# An antibody Fv against a Bacteroidota RNA-binding S4 protein

The surface covered by the antibody combined a helical face, a polar loop and a turn between two strands. It belonged to an RNA-binding S4 protein from Bacteroidota, possibly a single domain of a longer chain.

Target sequence: MLEFELTEDYIELIKLLKVLQIAENGAMAKTLVENGEVVRNGEPESRKRAKIRKGEVIKVLGQTIKVI

Starting heavy and light chains: VH: EVQLVESGPALVKPTQTLTLTCSFSGFSLSTSDMLVSWIRQPPGKALEWLALISVDDDDEYITYSSSLKTRLTISKDTSKSQVVLTMTNMDPVDTATYYCARMGTKSGRPILGLDLWGRGTLVTVSS VL: QPVLTQPPSASGTPGQRVTISCSGSSSNIGLTYVSWYQQVPGTAPKLLIYGSNKRPSGVPDRFSGSKSATSASLAISGLQSEDEADYYCAAWDLSGSLRMVFGGGTKLTVL

Modelled complex:
């Protein structure tokens, strides 16, 4: 399980994936979202710029991210 | 010391189902930051990726080789520290060394590479 | 057939620098991390490079990886006789469901 400490109101989904180095670059992050590989709080998330806030759980590439 | 060990039959007849087990030892499975893959290598030929599963997640993350997905099932038994691969309808062309390998993490991030491999197990499918 | 293309062989003399290429596509090397594996005959593969250019602990710094566009390269500087092995590149492919793809392997001979 990866933990991400959010210091702002939110982080965009594609930026979160890049900052945690799950996605090497923006194109990879966008493709993961578009292909349905990202699950947000138990549901698939298709919005590349979805605003992720404290308390949310993101699953991608077999990894779990808890936003704290 | 962390180890992966493959086990299963050395010889299989055509059309039979192959069941392979990957056993883990020497570490604690206390987090959901490890994935296990199966890879095969026919004698004298290239590596071929087969499947991947997350090992310590309540929700299973599973992917398969597109060309073989109808023949493959991967599963886990975390209480036994095992991952199991089943491959149906074996044929002589499936003769290969079968490896299990893990994709670990570094500093809480996936390394997206297979950093620990078992020794492999040769499976011969009789003609 | 392997999805990634590598030359089937490469060679060099001790002390030289050798590079091994790996050619893929926009759905794999062009999008995702590359890894490289060394396989000494009769043994299991060993991870040499992950994250396209990072070395795991215990791998000498004379091994380095890089990628550009849809191609990747493994460089071995200061070639040594124990580097004689098969080398495989790999990447994740995202053209559909996530899958790992390998190159066909390169047999490196140290002359």
């Amino acid at each position: 399980m990866l933990e991400f400490e959010l210091t702002e109101d939110y982080i965009e989904l594609i930026k979160l994936l890049k900052v945690l180095q799950i996605a090497e670059n923006g194109a990879m992050a966008k493709t993961l979202v578009e292909n349905g590989e990202v699950v947000r709080n138990g549901e698939p998330e298709s919005r590349k710029r979805a605003k992720i806030r404290k308390g949310e759980v993101i699953k991608v590439l077999g990894q779990t991210i808890k936003v704290i | 010391e962390v180890q992966l060990v493959e086990s299963g039959p050395a010889l299989v007849k055509p059309t039979q189902t192959l069941t392979l087990t990957c056993s883990f030892s020497g570490f604690s499975l206390s987090t959901s930051d490890m994935l296990v893959s199966w890879i095969r290598q026919p004698p004298g030929k290239a590596l071929e990726w087969l499947a991947l599963i997350s090992v310590d997640d309540d929700d299973e993350y599973i992917t398969y080789s597109s060309s073989l997905k109808t023949r493959l099932t991967i599963s886990k038994d975390t209480s036994k520290s095992q991952v199991v691969l089943t491959m149906t309808n074996m044929d002589p062309v499936d003769t290969a060394t079968y490896y299990c390998a893990r994709m670990g993490t570094k500093s809480g991030r996936p390394i997206l590479g297979l950093d620990l491999w078992g020794r492999g197990t040769l499976v011969t499918v009789s003609s | 057939q392997p999805v990634l293309t590598q030359p089937p062989s490469a060679s060099g003399t001790p002390g030289q620098r050798v590079t091994i290429s790996c050619s893929g596509s926009s759905s794999n090397i062009g999008l995702t991390y590359v890894s490289w594996y060394q396989q000494v005959p009769g043994t299991a593969p060993k991870l040499l490079i992950y994250g396209s250019n990072k070395r795991p602990s215990g791998v000498p710094d004379r091994f380095s990886g890089s990628k550009s566009a849809t191609s990747a390269s493994l460089a071995i500087s200061g070639l040594q006789s124990e580097d004689e092995a098969d080398y495989y590149c790999a990447a994740w492919d995202l053209s559909g469901s996530l899958r790992m793809v390998f190159g066909g392997g390169t047999k490196l001979t140290v002359l």

Numbering runs sequentially along each chain rather than following an antibody scheme. Antibody residues are marked heavy or light, and all others belong to the target. Every structure and outcome is a computed prediction, unconfirmed by experiment.

At the start, light L31, T32 and L94 covered the helix from A27 to N35, while light Y33 and K67 held the loop from Q21 to E24. Heavy D59 formed a salt bridge with K59, and heavy Y61 and light L98 met E37 and the turn around L61. Heavy R109 lay against L20, and heavy P110 against Q63.

Each design was made from the best design so far and compared with it. Edits were carried forward only where stated.

## Light L31V

Light L31V sent computed binding far down. This CDR-L1 leucine had rested on A27, M28 and T31, and with valine no reliable pose emerged. The shorter, beta-branched side chain may have fitted the helix poorly.

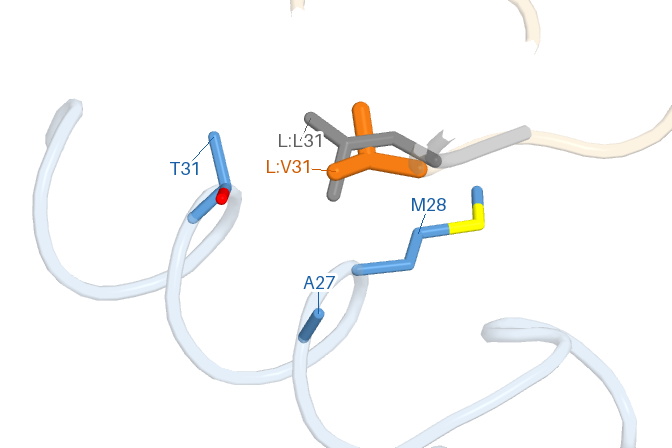
Light L31V is shown beside target A27, M28 and T31, with the old side chain gray, the new one orange and target residues blue. Only one of the repeated predictions is pictured each time, with dashes for its possible hydrogen bonds; only those that persist from model to model count as bonds in the text.

## Light K54R

With light K54R, computed binding held level. Lysine and arginine both merely grazed Q21 from CDR-L2, so exchanging one positive side chain for another probably mattered little.

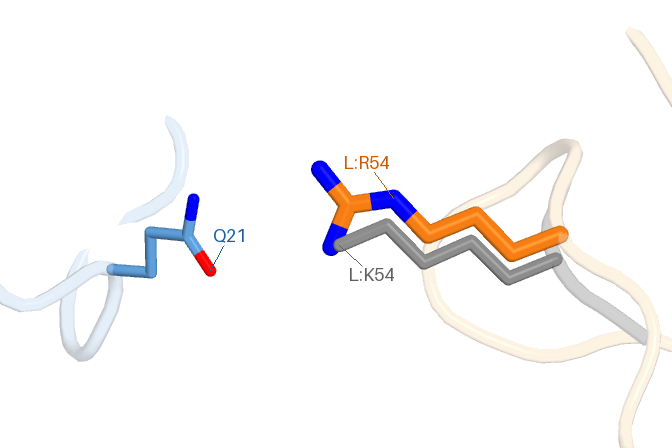
Light K54R is shown near target Q21.

## Heavy D33N and heavy L35F

Heavy D33N with heavy L35F brought computed binding down. In CDR-H1, the aspartate had brushed M1 and Q63, and the leucine had skimmed L61 through Q63. The new pose was uncertain, leaving the effects of lost charge and added bulk unresolved.

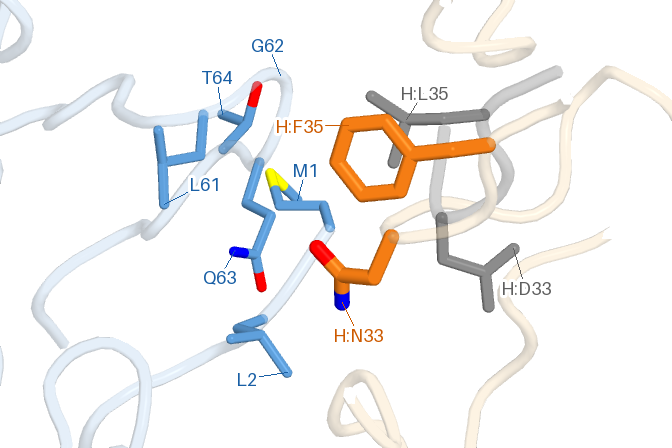
Heavy D33N and L35F are shown with target M1, L2 and L61 through T64.

## Heavy D59R

Computed binding hardly moved with heavy D59R. The CDR-H2 salt bridge to K59 gave way to faint contacts with V39, G42 and P44, and heavy Y61 left L61 and G62. Neighboring heavy D58 took over the bridge, which may explain why the charge reversal was tolerated.

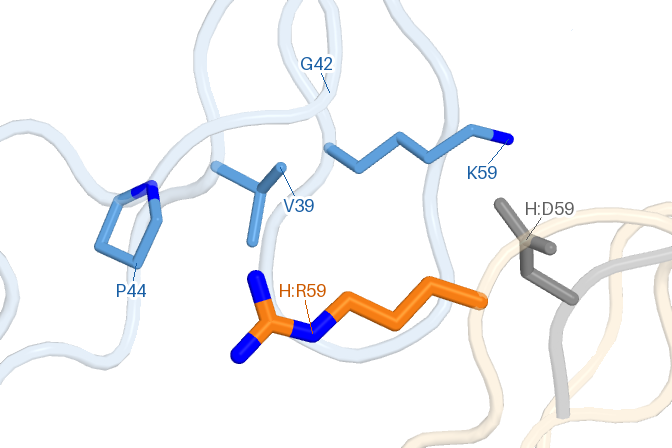
Heavy D59R is shown with target V39, G42, P44 and K59.

## Heavy S32T

Heavy S32T left computed binding essentially unchanged. Neither residue kept steady contact with the target from this CDR-H1 position, so the extra methyl group apparently had nothing to engage.

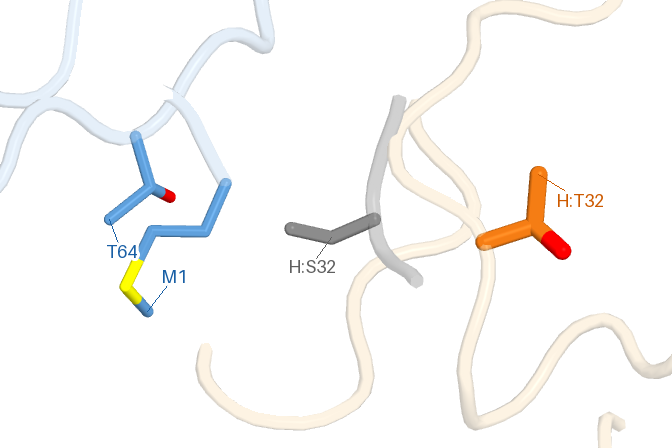
Heavy S32T is shown with target M1 and T64.

## Heavy T105Q and light W92L

Computed binding went up with heavy T105Q and light W92L, and this became the best design so far. In CDR-H3, threonine had only grazed Q63, whereas the longer glutamine lay against it and made a hydrogen bond. In CDR-L3, leucine lightly touched L61, where tryptophan had lacked a steady partner.

Heavy D33 also gained a hydrogen bond to the T64 backbone, while heavy D59 lost its salt bridge and heavy Y61 left the turn. Neither edit could be credited alone.

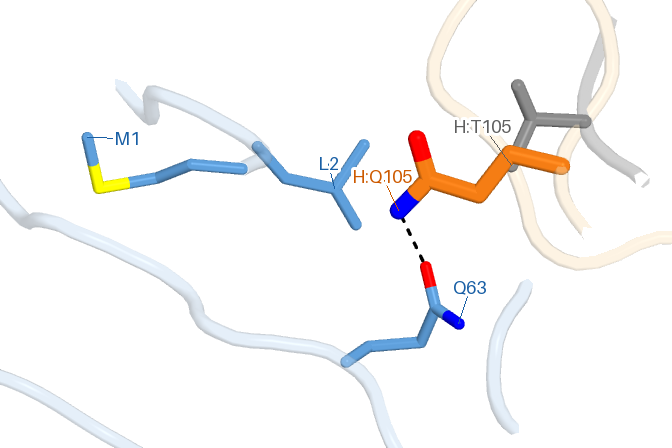
Heavy T105Q is shown with target M1, L2 and Q63.

## Heavy Q105G and light S52N

Pairing heavy Q105G with light S52N kept computed binding about the same. Glycine gave up the contacts with Q63, but in CDR-L2 asparagine hydrogen-bonded to E24, which serine had only brushed. Heavy L112 also settled against I22. Either the gains offset the loss, or the glutamine had contributed little.

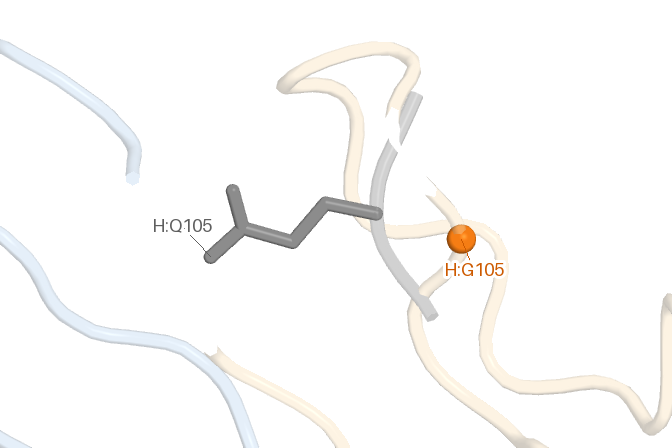
Heavy Q105G is shown with the old binder laid onto the new pose and no target residue close enough to draw.

## Light L98P

Light L98P pushed computed binding up and became the best design so far. The CDR-L3 leucine had offered a backbone hydrogen bond to E37. Proline, which lacks an amide hydrogen, instead nestled against E37 and L61, and its ring may have steadied the loop.

Heavy D59 regained K59, and heavy Y61 returned to L61 and G62 while giving up its hydrogen bond to E37. Heavy D33 lost its bond to T64, and heavy L35 its contact with L61.

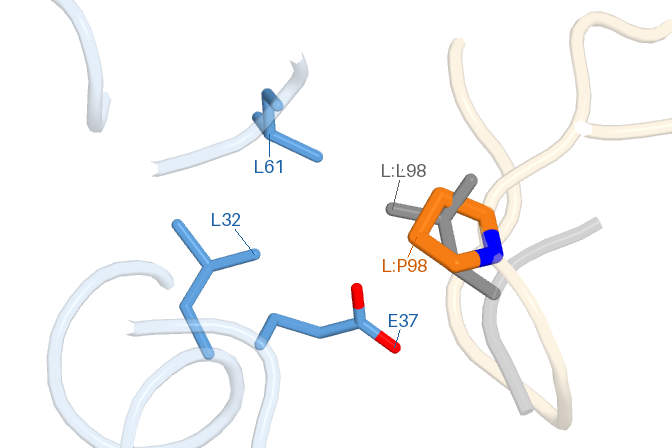
Light L98P is shown with target L32, E37 and L61.

## Heavy S54G

Computed binding went down with heavy S54G. The serine had only skimmed G62, yet its removal cost contacts elsewhere: heavy D59 with K59, heavy R109 with L20, and light L31 with M28. A new backbone hydrogen bond from heavy D58 to K59 did not compensate. Glycine may have loosened CDR-H2.

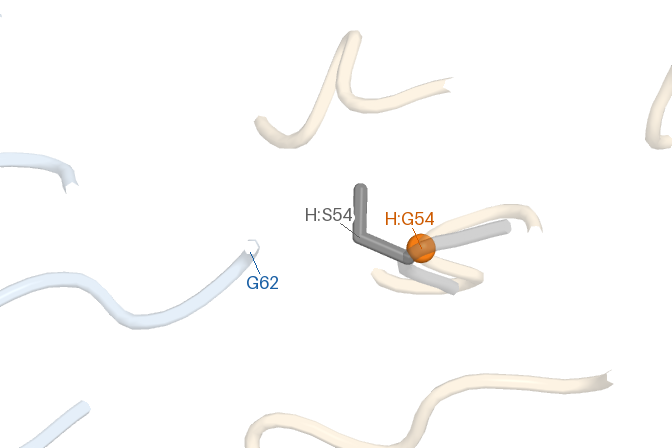
Heavy S54G is shown near target G62.

## Heavy S54N and light S52K

Heavy S54N and light S52K together moved computed binding up, giving a new best design so far. Asparagine grazed G62 much as serine had. Lysine replaced a hydrogen bond to E24 with side-chain packing, placing a plausibly helpful positive charge near that acid.

Heavy D58 gained a salt bridge with K59, and light Y33 shifted from M28 to A23 and E24. Heavy Q105 lost its hydrogen bond to Q63. The share owed to each edit remained unknown.

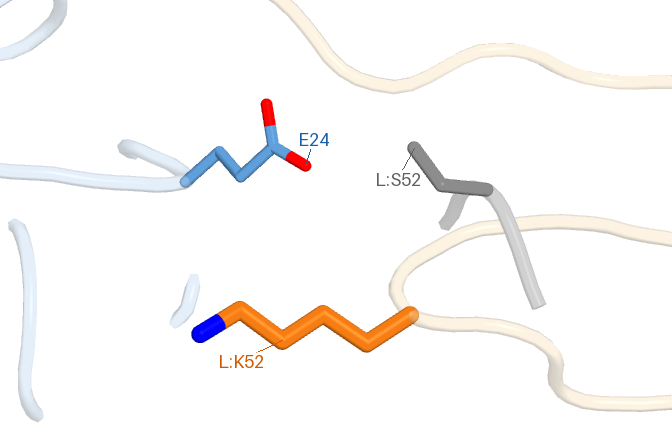
Light S52K is shown beside target E24, with the old binder laid onto the new pose.

## Heavy D33Y

Heavy D33Y made no appreciable difference to computed binding. Aspartate had rested on M1 and hydrogen-bonded to its backbone. Tyrosine made similar contacts with Q63, which heavy P110 now also touched, suggesting an even exchange of partners.

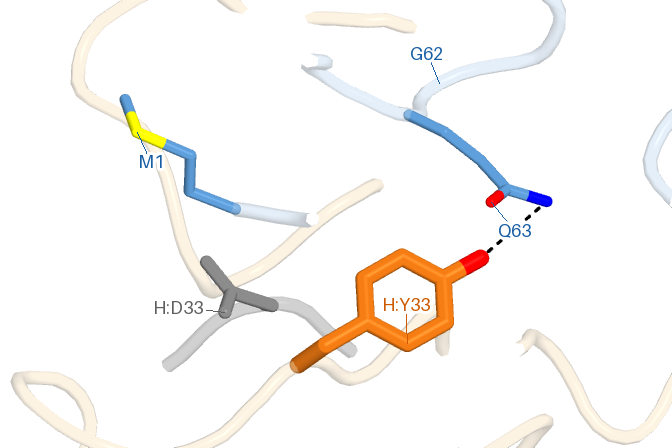
Heavy D33Y is shown with target M1, G62 and Q63.

## Heavy R109K and light L94D

Computed binding went sharply down with heavy R109K and light L94D, and the pose became unreliable. The arginine had lain along L20 and Q21. The CDR-L3 leucine had covered T31 and L32, its backbone hydrogen-bonding to N35. Putting a carboxylate on that largely nonpolar patch seems the likelier cause, although the edits were not separated.

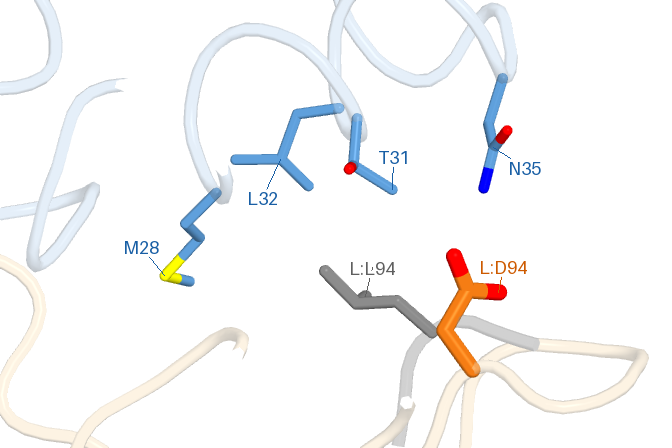
Light L94D is shown with target M28, T31, L32 and N35, the variant laid onto the earlier design's pose.

## Light P98R

Light P98R drove computed binding far down. Arginine formed a salt bridge with E37 but abandoned proline's contact with L61, and light L94 lost its backbone bond to N35. New contacts from heavy D58 to T64 and light K67 to E24 did not make up the difference. Loop shape and compact packing probably outweighed charge pairing here.

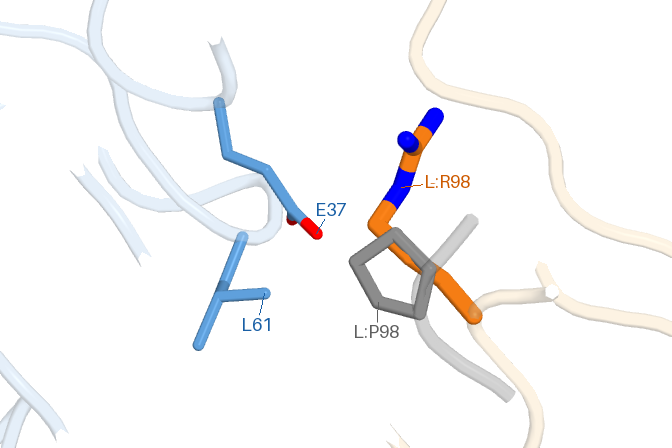
Light P98R is shown with target E37 and L61.

## Heavy D58E and light L31F

With heavy D58E and light L31F, computed binding went down. Glutamate preserved the salt bridge to K59, while phenylalanine kept A27 but exchanged T31 for M28. Taken with the valine result, this suggested that the helix suits leucine's shape, though the longer acid may also have carried a cost.

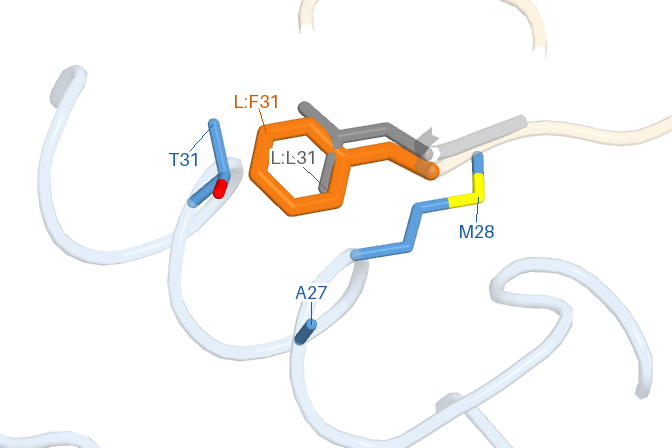
Light L31F is shown with target A27, M28 and T31.

## Heavy Y61Q

Heavy Y61Q took computed binding down. The CDR-H2 tyrosine had covered L61 and G62. Glutamine touched K59 and G62 and hydrogen-bonded to the G62 backbone, but left L61. The polar bond was apparently a poor substitute for a broad ring against the turn.

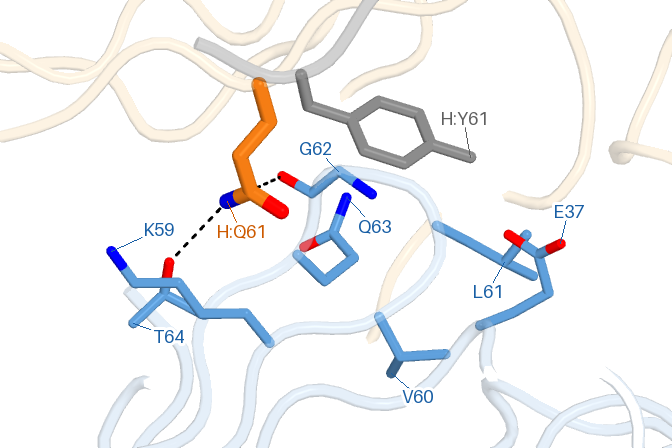
Heavy Y61Q is shown with target E37 and K59 through T64.

## Heavy R109I and light L92I

Computed binding stayed level with heavy R109I and light L92I. Isoleucine lay against L20 and Q21 as arginine had, suggesting that this CDR-H3 position needed no charge. Light I92 lost leucine's contact with L61 and heavy Q105 left L2, while heavy L112 gained I22.

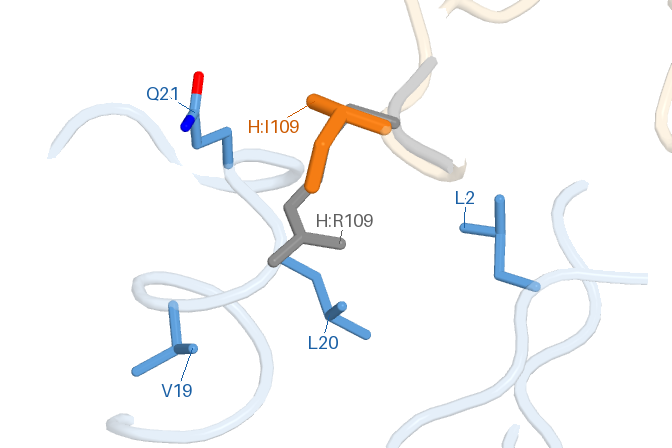
Heavy R109I is shown with target L2, V19, L20 and Q21.

## Heavy R109M and light P98Y

Heavy R109M with light P98Y brought computed binding steeply down. Methionine kept L20 but lost Q21, and tyrosine kept L61 but lost E37. Light L92 also left L61, while hydrogen bonds appeared from heavy D58 to T64 and heavy Y61 to E37. Removing the proline had already proved costly, making it the stronger suspect, though methionine could have contributed.

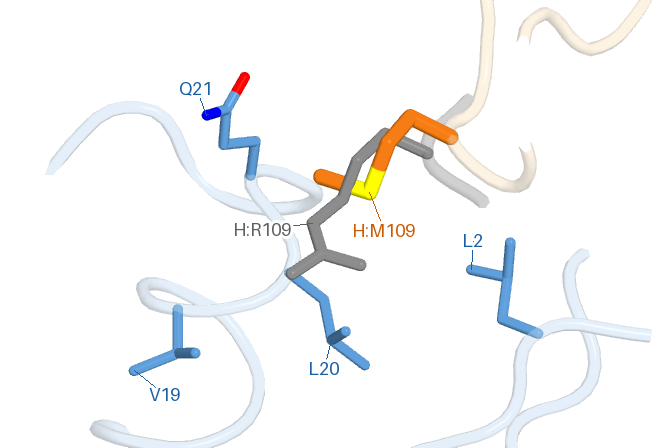
Heavy R109M is shown with target L2, V19, L20 and Q21.

## The final design

The best design overall carried heavy S54N and T105Q with light S52K, W92L and L98P. Its computed binding was far above that of the start, and its interface was predicted with confidence.

Final sequences: VH: EVQLVESGPALVKPTQTLTLTCSFSGFSLSTSDMLVSWIRQPPGKALEWLALINVDDDDEYITYSSSLKTRLTISKDTSKSQVVLTMTNMDPVDTATYYCARMGQKSGRPILGLDLWGRGTLVTVSS VL: QPVLTQPPSASGTPGQRVTISCSGSSSNIGLTYVSWYQQVPGTAPKLLIYGKNKRPSGVPDRFSGSKSATSASLAISGLQSEDEADYYCAALDLSGSPRMVFGGGTKLTVL

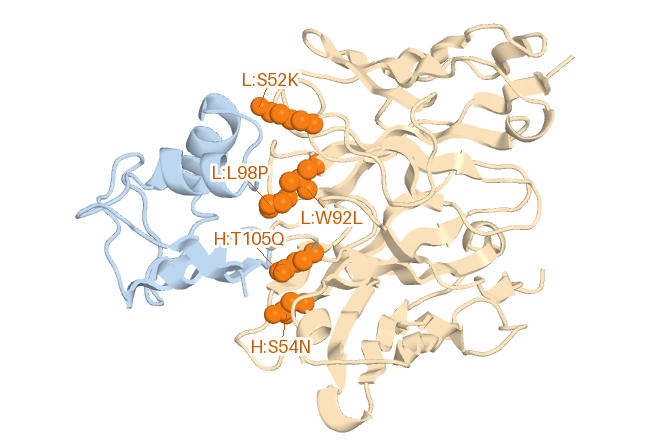
The final complex is shown with the target pale blue, the binder pale orange and side chains that differ from the start as orange spheres.

## What this target wants from a binder

On the helix, the predictions favored leucines at light 31 and 94, covering A27, T31 and L32. Around L61 and G62, they favored an aromatic ring at heavy 61 and proline at light 98, which also met E37. Heavy 109 appeared to need packing against L20 and Q21, supplied by either arginine or isoleucine.

Charged partners lined the edges: heavy D58 and D59 faced K59, while light K52 and K67 faced E24 and light Y33 lay along the same loop. Light 54 and heavy 32 and 33 tolerated the substitutions tried singly.

The predictions argued against valine at light 31, glycine at heavy 54, glutamine at heavy 61 and arginine at light 98. Paired edits cast less certain doubt on aspartate at light 94 and aromatic rings at light 31 and 98. Throughout, an added hydrogen bond or salt bridge did not improve computed binding when it displaced close packing on L61.